Our target is a TIGR04255 family protein: MQVPPHKYAHSPVDEVRVRFSFDAHAPVETIIPSPYPGWQEVREKIAEVLDSVSVNKTMHSCMLRYTDIFPLHEGDIPHDLISIAPRVPDSEFFLPSGRSSSEISVKGRNHGSMIIIRFNQENDRMFLVFEAVSDRKQEIWFDSVLEWFDYAREDIHSLFDLIVSHELIQRLS

We start from this minibinder: GKTLTITVPRFGIVNDPDYTHELDLTYVGMTVTLTKISKNKKDPDDNQSITTTVELRRPIISATPEMDDDGDVVITVKVE

Predicted structure:
Amino acid sequence: MQVPPHKYAHSPVDEVRVRFSFDAHAPVETIIPSPYPGWQEVREKIAEVLDSVSVNKTMHSCMLRYTDIFPLHEGDIPHDLISIAPRVPDSEFFLPSGRSSSEISVKGRNHGSMIIIRFNQENDRMFLVFEAVSDRKQEIWFDSVLEWFDYAREDIHSLFDLIVSHELIQRLS
Amino acid sequence: GKTLTITVPRFGIVNDPDYTHELDLTYVGMTVTLTKISKNKKDPDDNQSITTTVELRRPIISATPEMDDDGDVVITVKVE
């Protein structure tokens, strides 16, 4: 079951961040803030920025990061809503506002990425971050860079579907 | 002191004989951190890790991890 990016009445995406890293030059970073415009618009922005900043430069890595924010309602158990959240006891030794976190690293399905997934609970909010980083082994050409972002976004979407419960998704409708 | 349990969820890899699992647990003061690393014996580039950090309200006396039959890690924590 796949959940399209624009189907939600209230997208959980708070920020999409893109970074280009070049040999002998400062990295370039672009932020697409909420409300989430959908992948096609993000991709067009990536292409526009890439075209303007890559002239006469050698790119050695790139990064795509999605930051999602979900409300945590009274009585919610984070683990039941986001599967990588740790399950902790309901006791005086752990406060709901106490910090708990998980971080997972996996290799992306394409050979050119590592994906880091971070969960944090703070007060009445849960943060879920998906960060794909290219594998720095060789020069990245312009056409292959956009294709890399397509695969990175596809991997992030698949991981989102695996980790986020249907219950939490229904709350976004 | 009191004893409590924390469950670190499995992710992706469940009882696959091609993978080995390593646990690294540390604690300092009131914070416990567990890292589980799962490595494919046949592909050294195929590995996954999960790191879980939980902050408690009492100093930790001891913390012991165990992986159960389902691949979840249960941390038994004793506090003051």

Every structure and binding change here is a computed prediction, and none has been measured.

Introduce K2R in the binder's first strand and what you get is a large decline in predicted binding. The lysine rests against the target's F93. Arginine keeps the charge, yet the binder can no longer be placed reliably, which that one contact hardly explains.

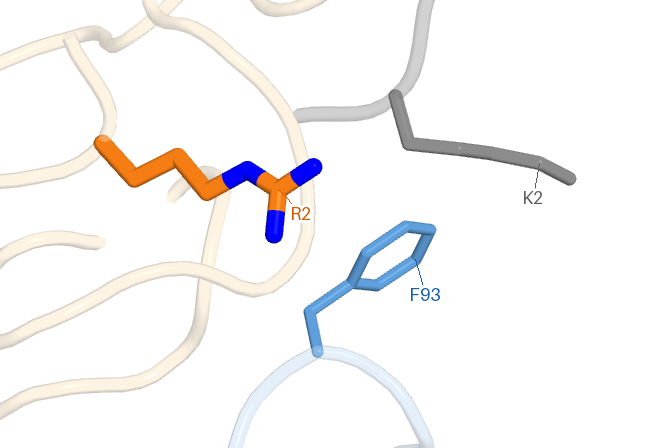
K2R beside target F93, with the old side chain gray, the new one orange and the target blue. Throughout, dashed lines are the polar contacts of just the one model drawn; the text goes by what most predictions agree on, which may be fewer bonds.

If you make K2M instead, predicted binding goes up. Methionine has no lasting contact with the target, and binder P9 loses its contact with target A85, so the reason is unclear. We carry K2M forward.

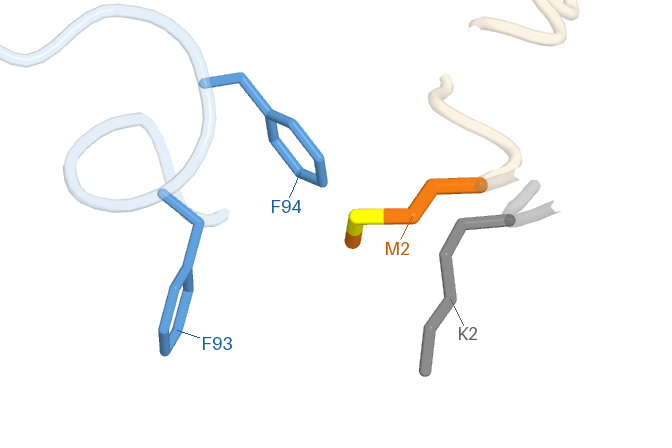
K2M with target F93 and F94.

We check Q48K, in the fourth strand, and it looks like a downgrade in silico. Both side chains lie against the target's V106. Perhaps a charge is less welcome than a neutral amide beside that nonpolar residue.

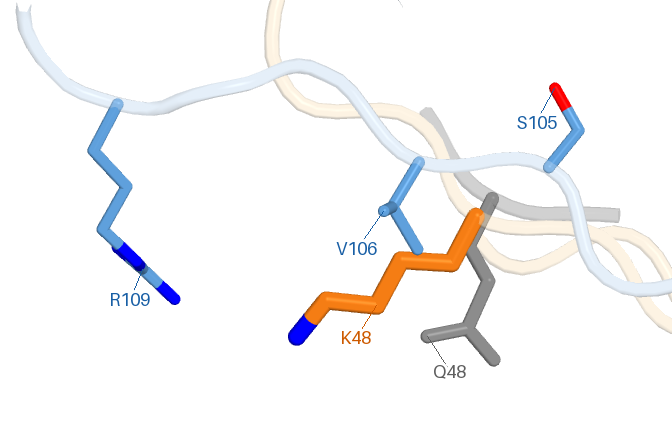
Q48K with target S105, V106 and R109.

With F11H, the binder is predicted to hold on far less tightly. From its loop, phenylalanine reaches a hydrophobic cluster on the target: I104, V106, L159, L162 and I163. Histidine meets only I84 and I104, which suggests that a smaller, more polar ring fills this site poorly.

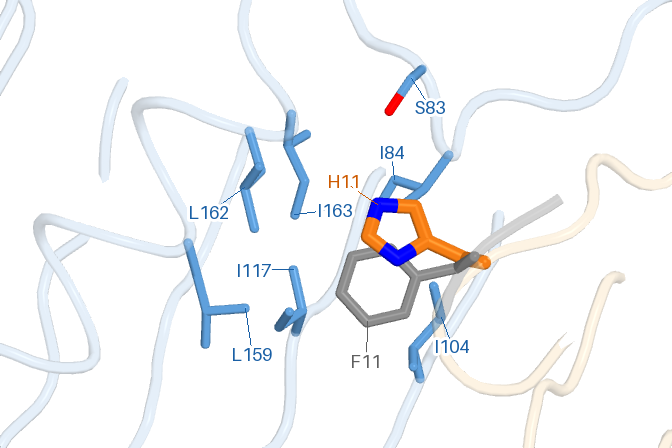
F11H among target I84, I104, L159, L162 and I163.

Introduce F11W and you get a decline in modelled binding, though a milder one. Tryptophan keeps most of the cluster, trading target V106 for I84. Its hydrophobic surface probably helps, while its bulk may fit less well than phenylalanine's.

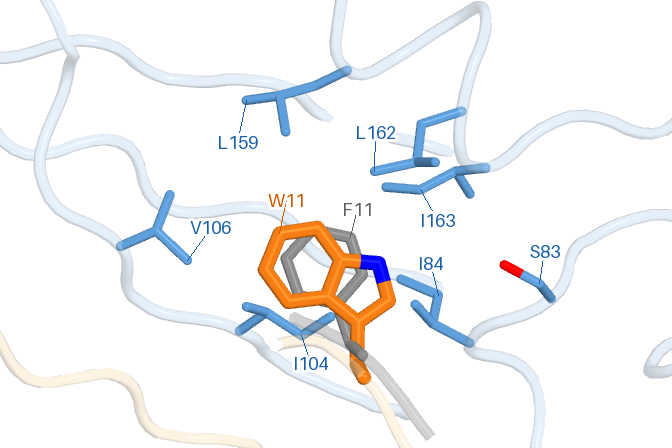
F11W among target I84, I104, V106, L159, L162 and I163.

If you make S49N, in the fourth strand, computed binding goes down. Serine and asparagine make the same backbone hydrogen bond to the target's S105, so the contacts leave this loss unexplained.

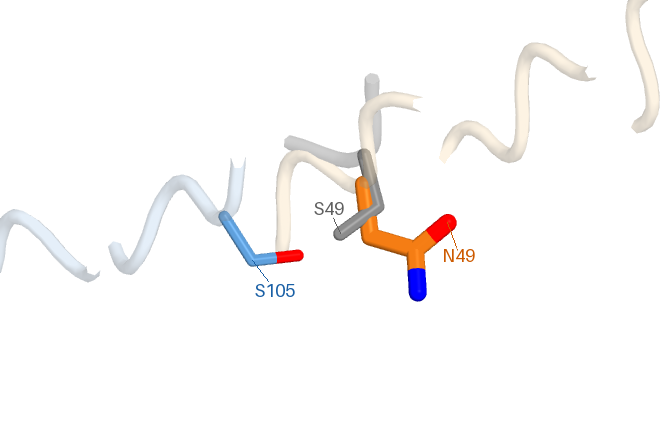
S49N beside target S105.

The next round checks E55L, further along that strand, and the prediction is a major downgrade. Glutamate holds the target's R99 through a backbone hydrogen bond, side-chain packing and a salt bridge. Leucine cannot pair with that positive charge, which may be why no dependable complex emerges.

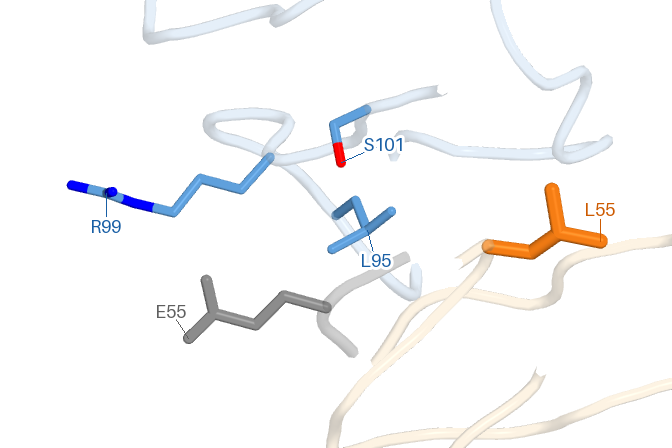
E55L overlaid on the earlier pose, with target L95, R99 and S101.

With R57H, the modelled binder appears to bind about as tightly as before. This loop arginine lies against target F94, L95 and P96, while histidine keeps only L95, so those extra contacts seem dispensable. The best design so far still carries K2M alone.

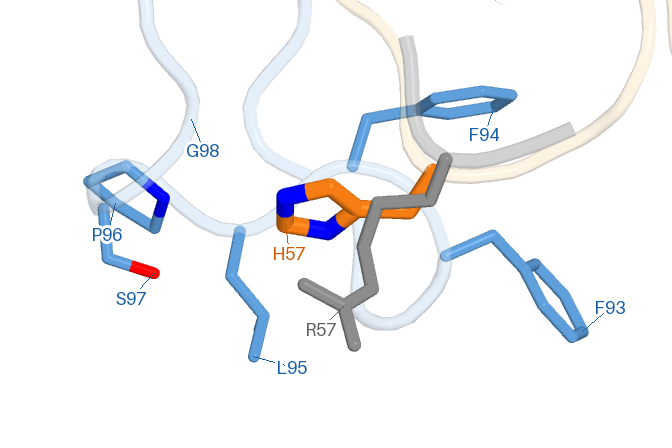
R57H along target residues F93 to G98.

Introduce V54R and you get a steep decline in predicted binding. This fourth-strand valine nestles against the target's P86 and V88, whereas the arginine variant finds no convincing placement. A long, charged side chain is probably hard to accommodate on that nonpolar surface.

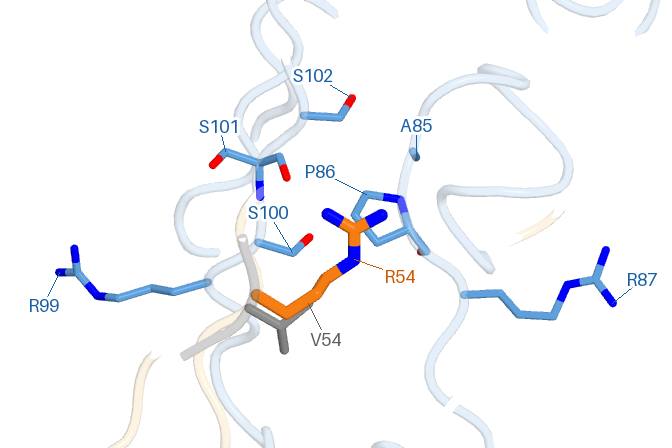
V54R overlaid on the earlier pose, with target A85 to R87 and R99 to S102.

If you make T7F, in the first strand, predicted binding goes up. Threonine offers the target's R87 only a backbone hydrogen bond. Phenylalanine keeps that bond and also lies against R87, a plausible source of the gain, since aromatic rings pair well with arginine. T7F joins K2M in the best design so far.

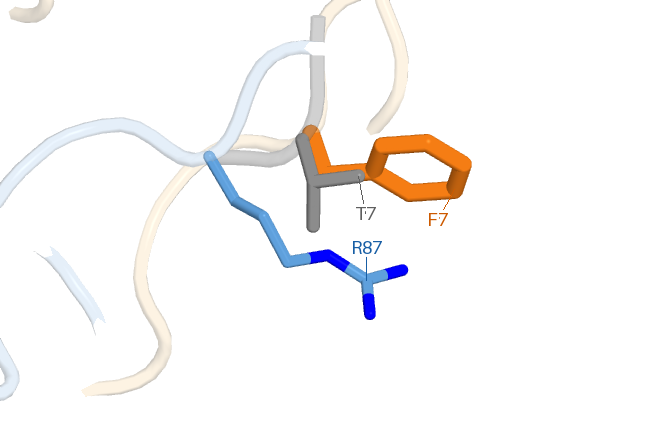
T7F beside target R87.

We check I50T in silico, and it looks like a severe downgrade. This fourth-strand isoleucine presses on the target's I104, part of the cluster around binder F11. With threonine, the binding arrangement becomes uncertain, perhaps because the substitution removes hydrophobic surface and brings in a hydroxyl.

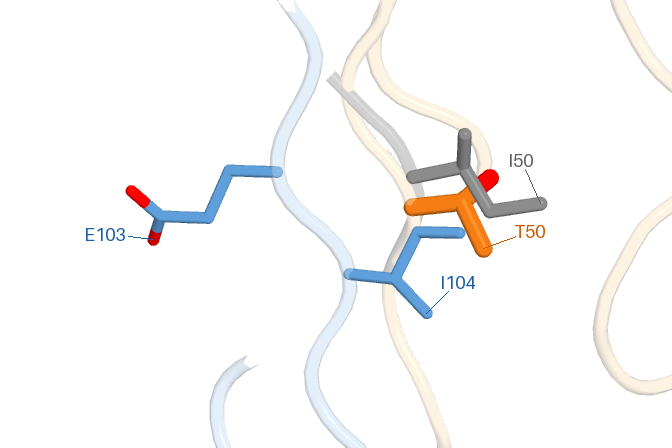
I50T with target E103 and I104.

With P9L, the binder is expected to bind far less tightly. The loop proline sits against target I84 and P86, and the leucine variant yields no trustworthy complex. Both residues are nonpolar, so proline's compact shape or its restraint on the backbone may be what counts.

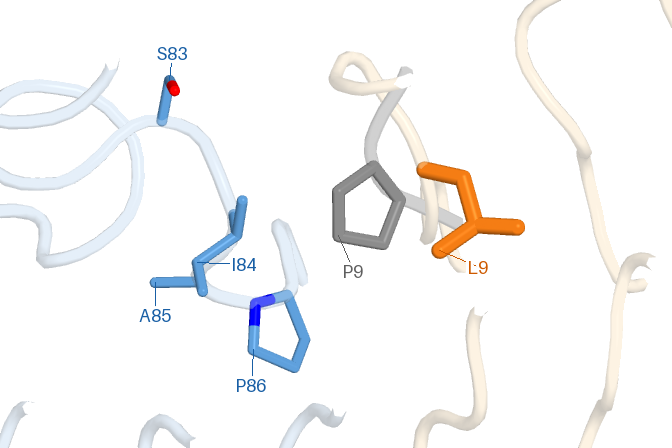
P9L along target residues S83 to P86.

Introduce P9G and what you get is a decline in computed binding. Glycine only grazes target H79 and the stretch from S83 to P86. Binder R10 gains a backbone hydrogen bond to target S83, and binder L4 meets target P89, but the design still falls short. Glycine may avoid leucine's crowding while lacking proline's packing and rigidity.

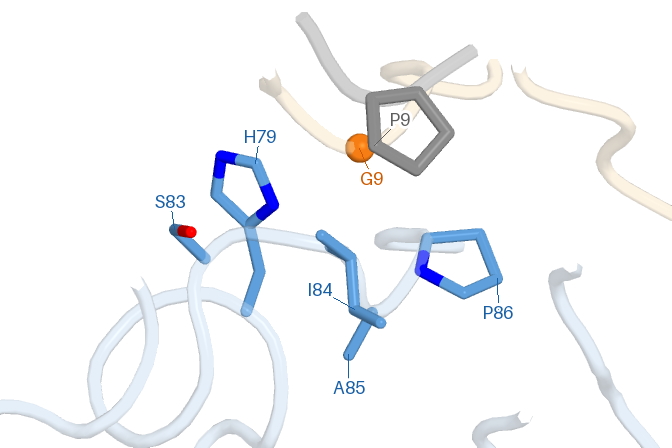
P9G with target H79 and S83 to P86.

If you make P65A, in the fifth strand, modelled binding goes up. Neither residue makes steady contact with the target. Elsewhere, though, binder L4 picks up target P89, and binder P9 picks up target H79 and A85. Proline often distorts strands, so alanine may help the fold present its binding face. We keep P65A alongside K2M and T7F.

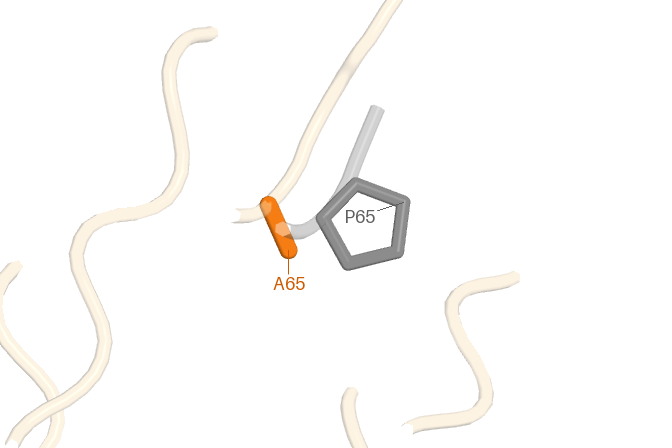
P65A, with no target residue near enough to draw.

This round checks R57F, and computationally it looks like a big downgrade. In the best design so far, the arginine merely brushes target S97, and phenylalanine only skims target F94, L95 and P96. Meanwhile, binder P9 loses target H79 and A85, and binder T52 loses its hydrogen bond to target S102. Since histidine was tolerated earlier, losing the charge is an unlikely explanation by itself; the larger, nonpolar ring may shift the binder.

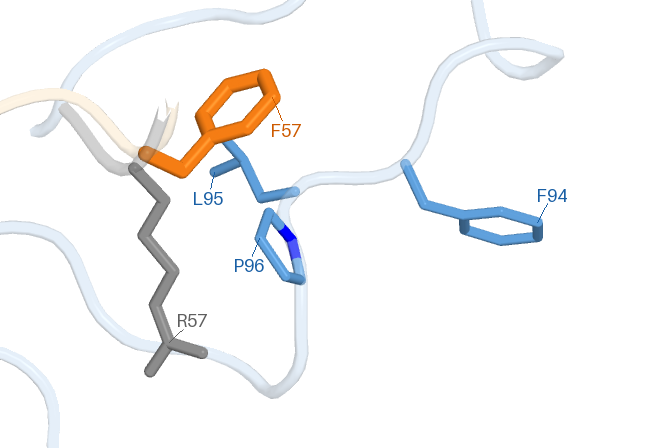
R57F with target F94, L95 and P96, the old binder overlaid on the new pose.

With E55F, the binder appears to bind much less tightly in the prediction. Phenylalanine retains the backbone bond and packing with target R99 and adds target L95, but the salt bridge goes. So do the P9 and T52 contacts lost in the previous round, although P9 gains target P86. Two hydrophobic replacements have now fared badly here, which points to the value of the negative charge.

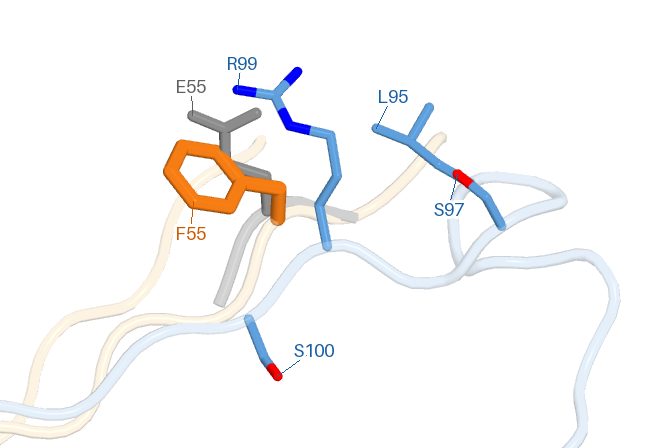
E55F with target L95, S97, R99 and S100.

Introduce S49D and you get a sharp decline in predicted binding. The backbone bond to target S105 survives, but binder L4 and P9 lose the contacts they gained with P65A. Aspartate and asparagine are both poor strand formers, which could account for both results here, with charge perhaps adding a penalty.

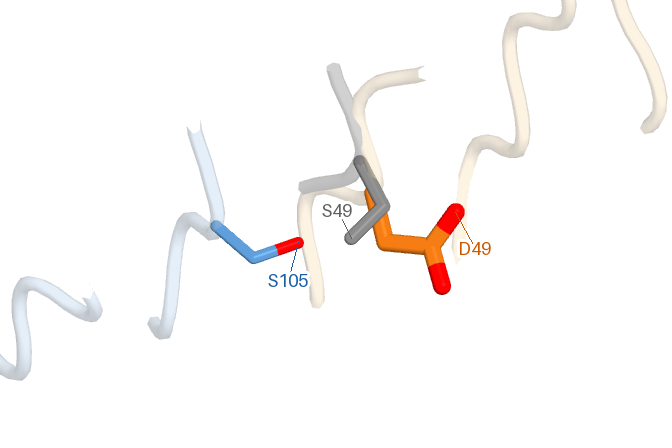
S49D beside target S105.

If you make L56I, in the loop after the fourth strand, computed binding goes down. Isoleucine settles against the target's F94, which leucine scarcely reaches. However, binder L4 loses target P89, binder P9 swaps target H79 for P86, and binder T52 loses its bond to target S102. A closer local fit may come at the expense of the wider interface.

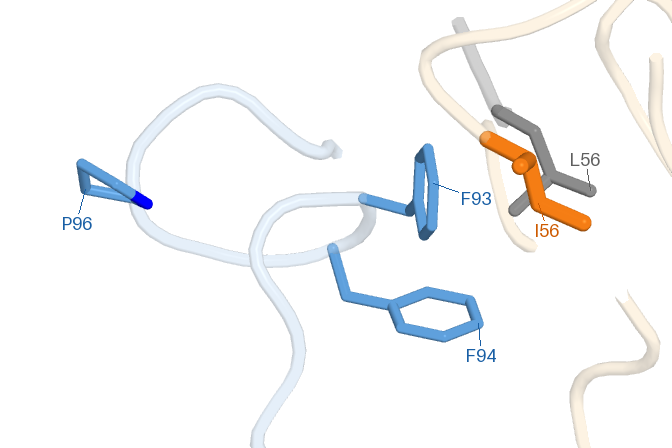
L56I with target F93, F94 and P96.

The best design overall carries K2M, T7F and P65A, and is predicted to bind far better than the starting binder: GMTLTIFVPRFGIVNDPDYTHELDLTYVGMTVTLTKISKNKKDPDDNQSITTTVELRRPIISATAEMDDDGDVVITVKVE

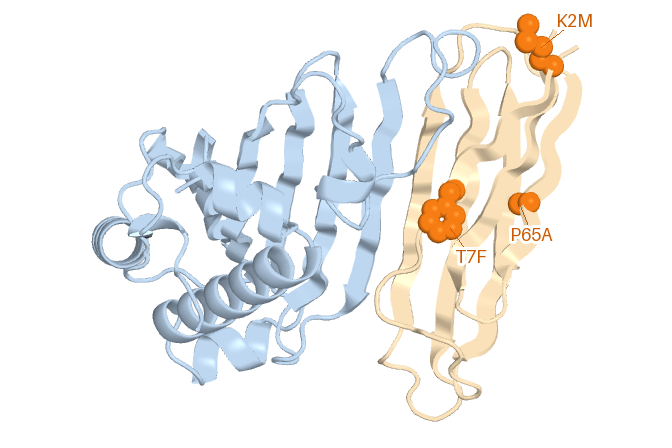
The final complex, with the target pale blue, the binder pale orange and the side chains from K2M, T7F and P65A as orange spheres.

So what does this target want? The predictions favor two binder strands that pair with its backbone: positions 49, 51, 53 and 55 bond to target S105, E103, S101 and R99, while position 7 bonds to target R87. On that frame, they favor an aromatic ring at 7 against R87 and a negatively charged glutamate at 55 against R99.

They also favor well-fitted nonpolar side chains: phenylalanine at 11 in the target's hydrophobic cluster, isoleucine at 50 on target I104, valine at 54 on target V88, and proline at 9 against the target loop around I84. Methionine at 2 and alanine at 65 help without steady contacts of their own.

The substitutions to avoid, by these predictions, are polar or charged residues at 11, 50 and 54, a bulkier ring at 11, hydrophobic residues at 55, and replacements for proline at 9. The same goes for arginine at 2, lysine at 48, asparagine or aspartate at 49, isoleucine at 56 and phenylalanine at 57. Even a substitution that keeps or adds a local contact can lower predicted binding, so judge each one across the whole interface.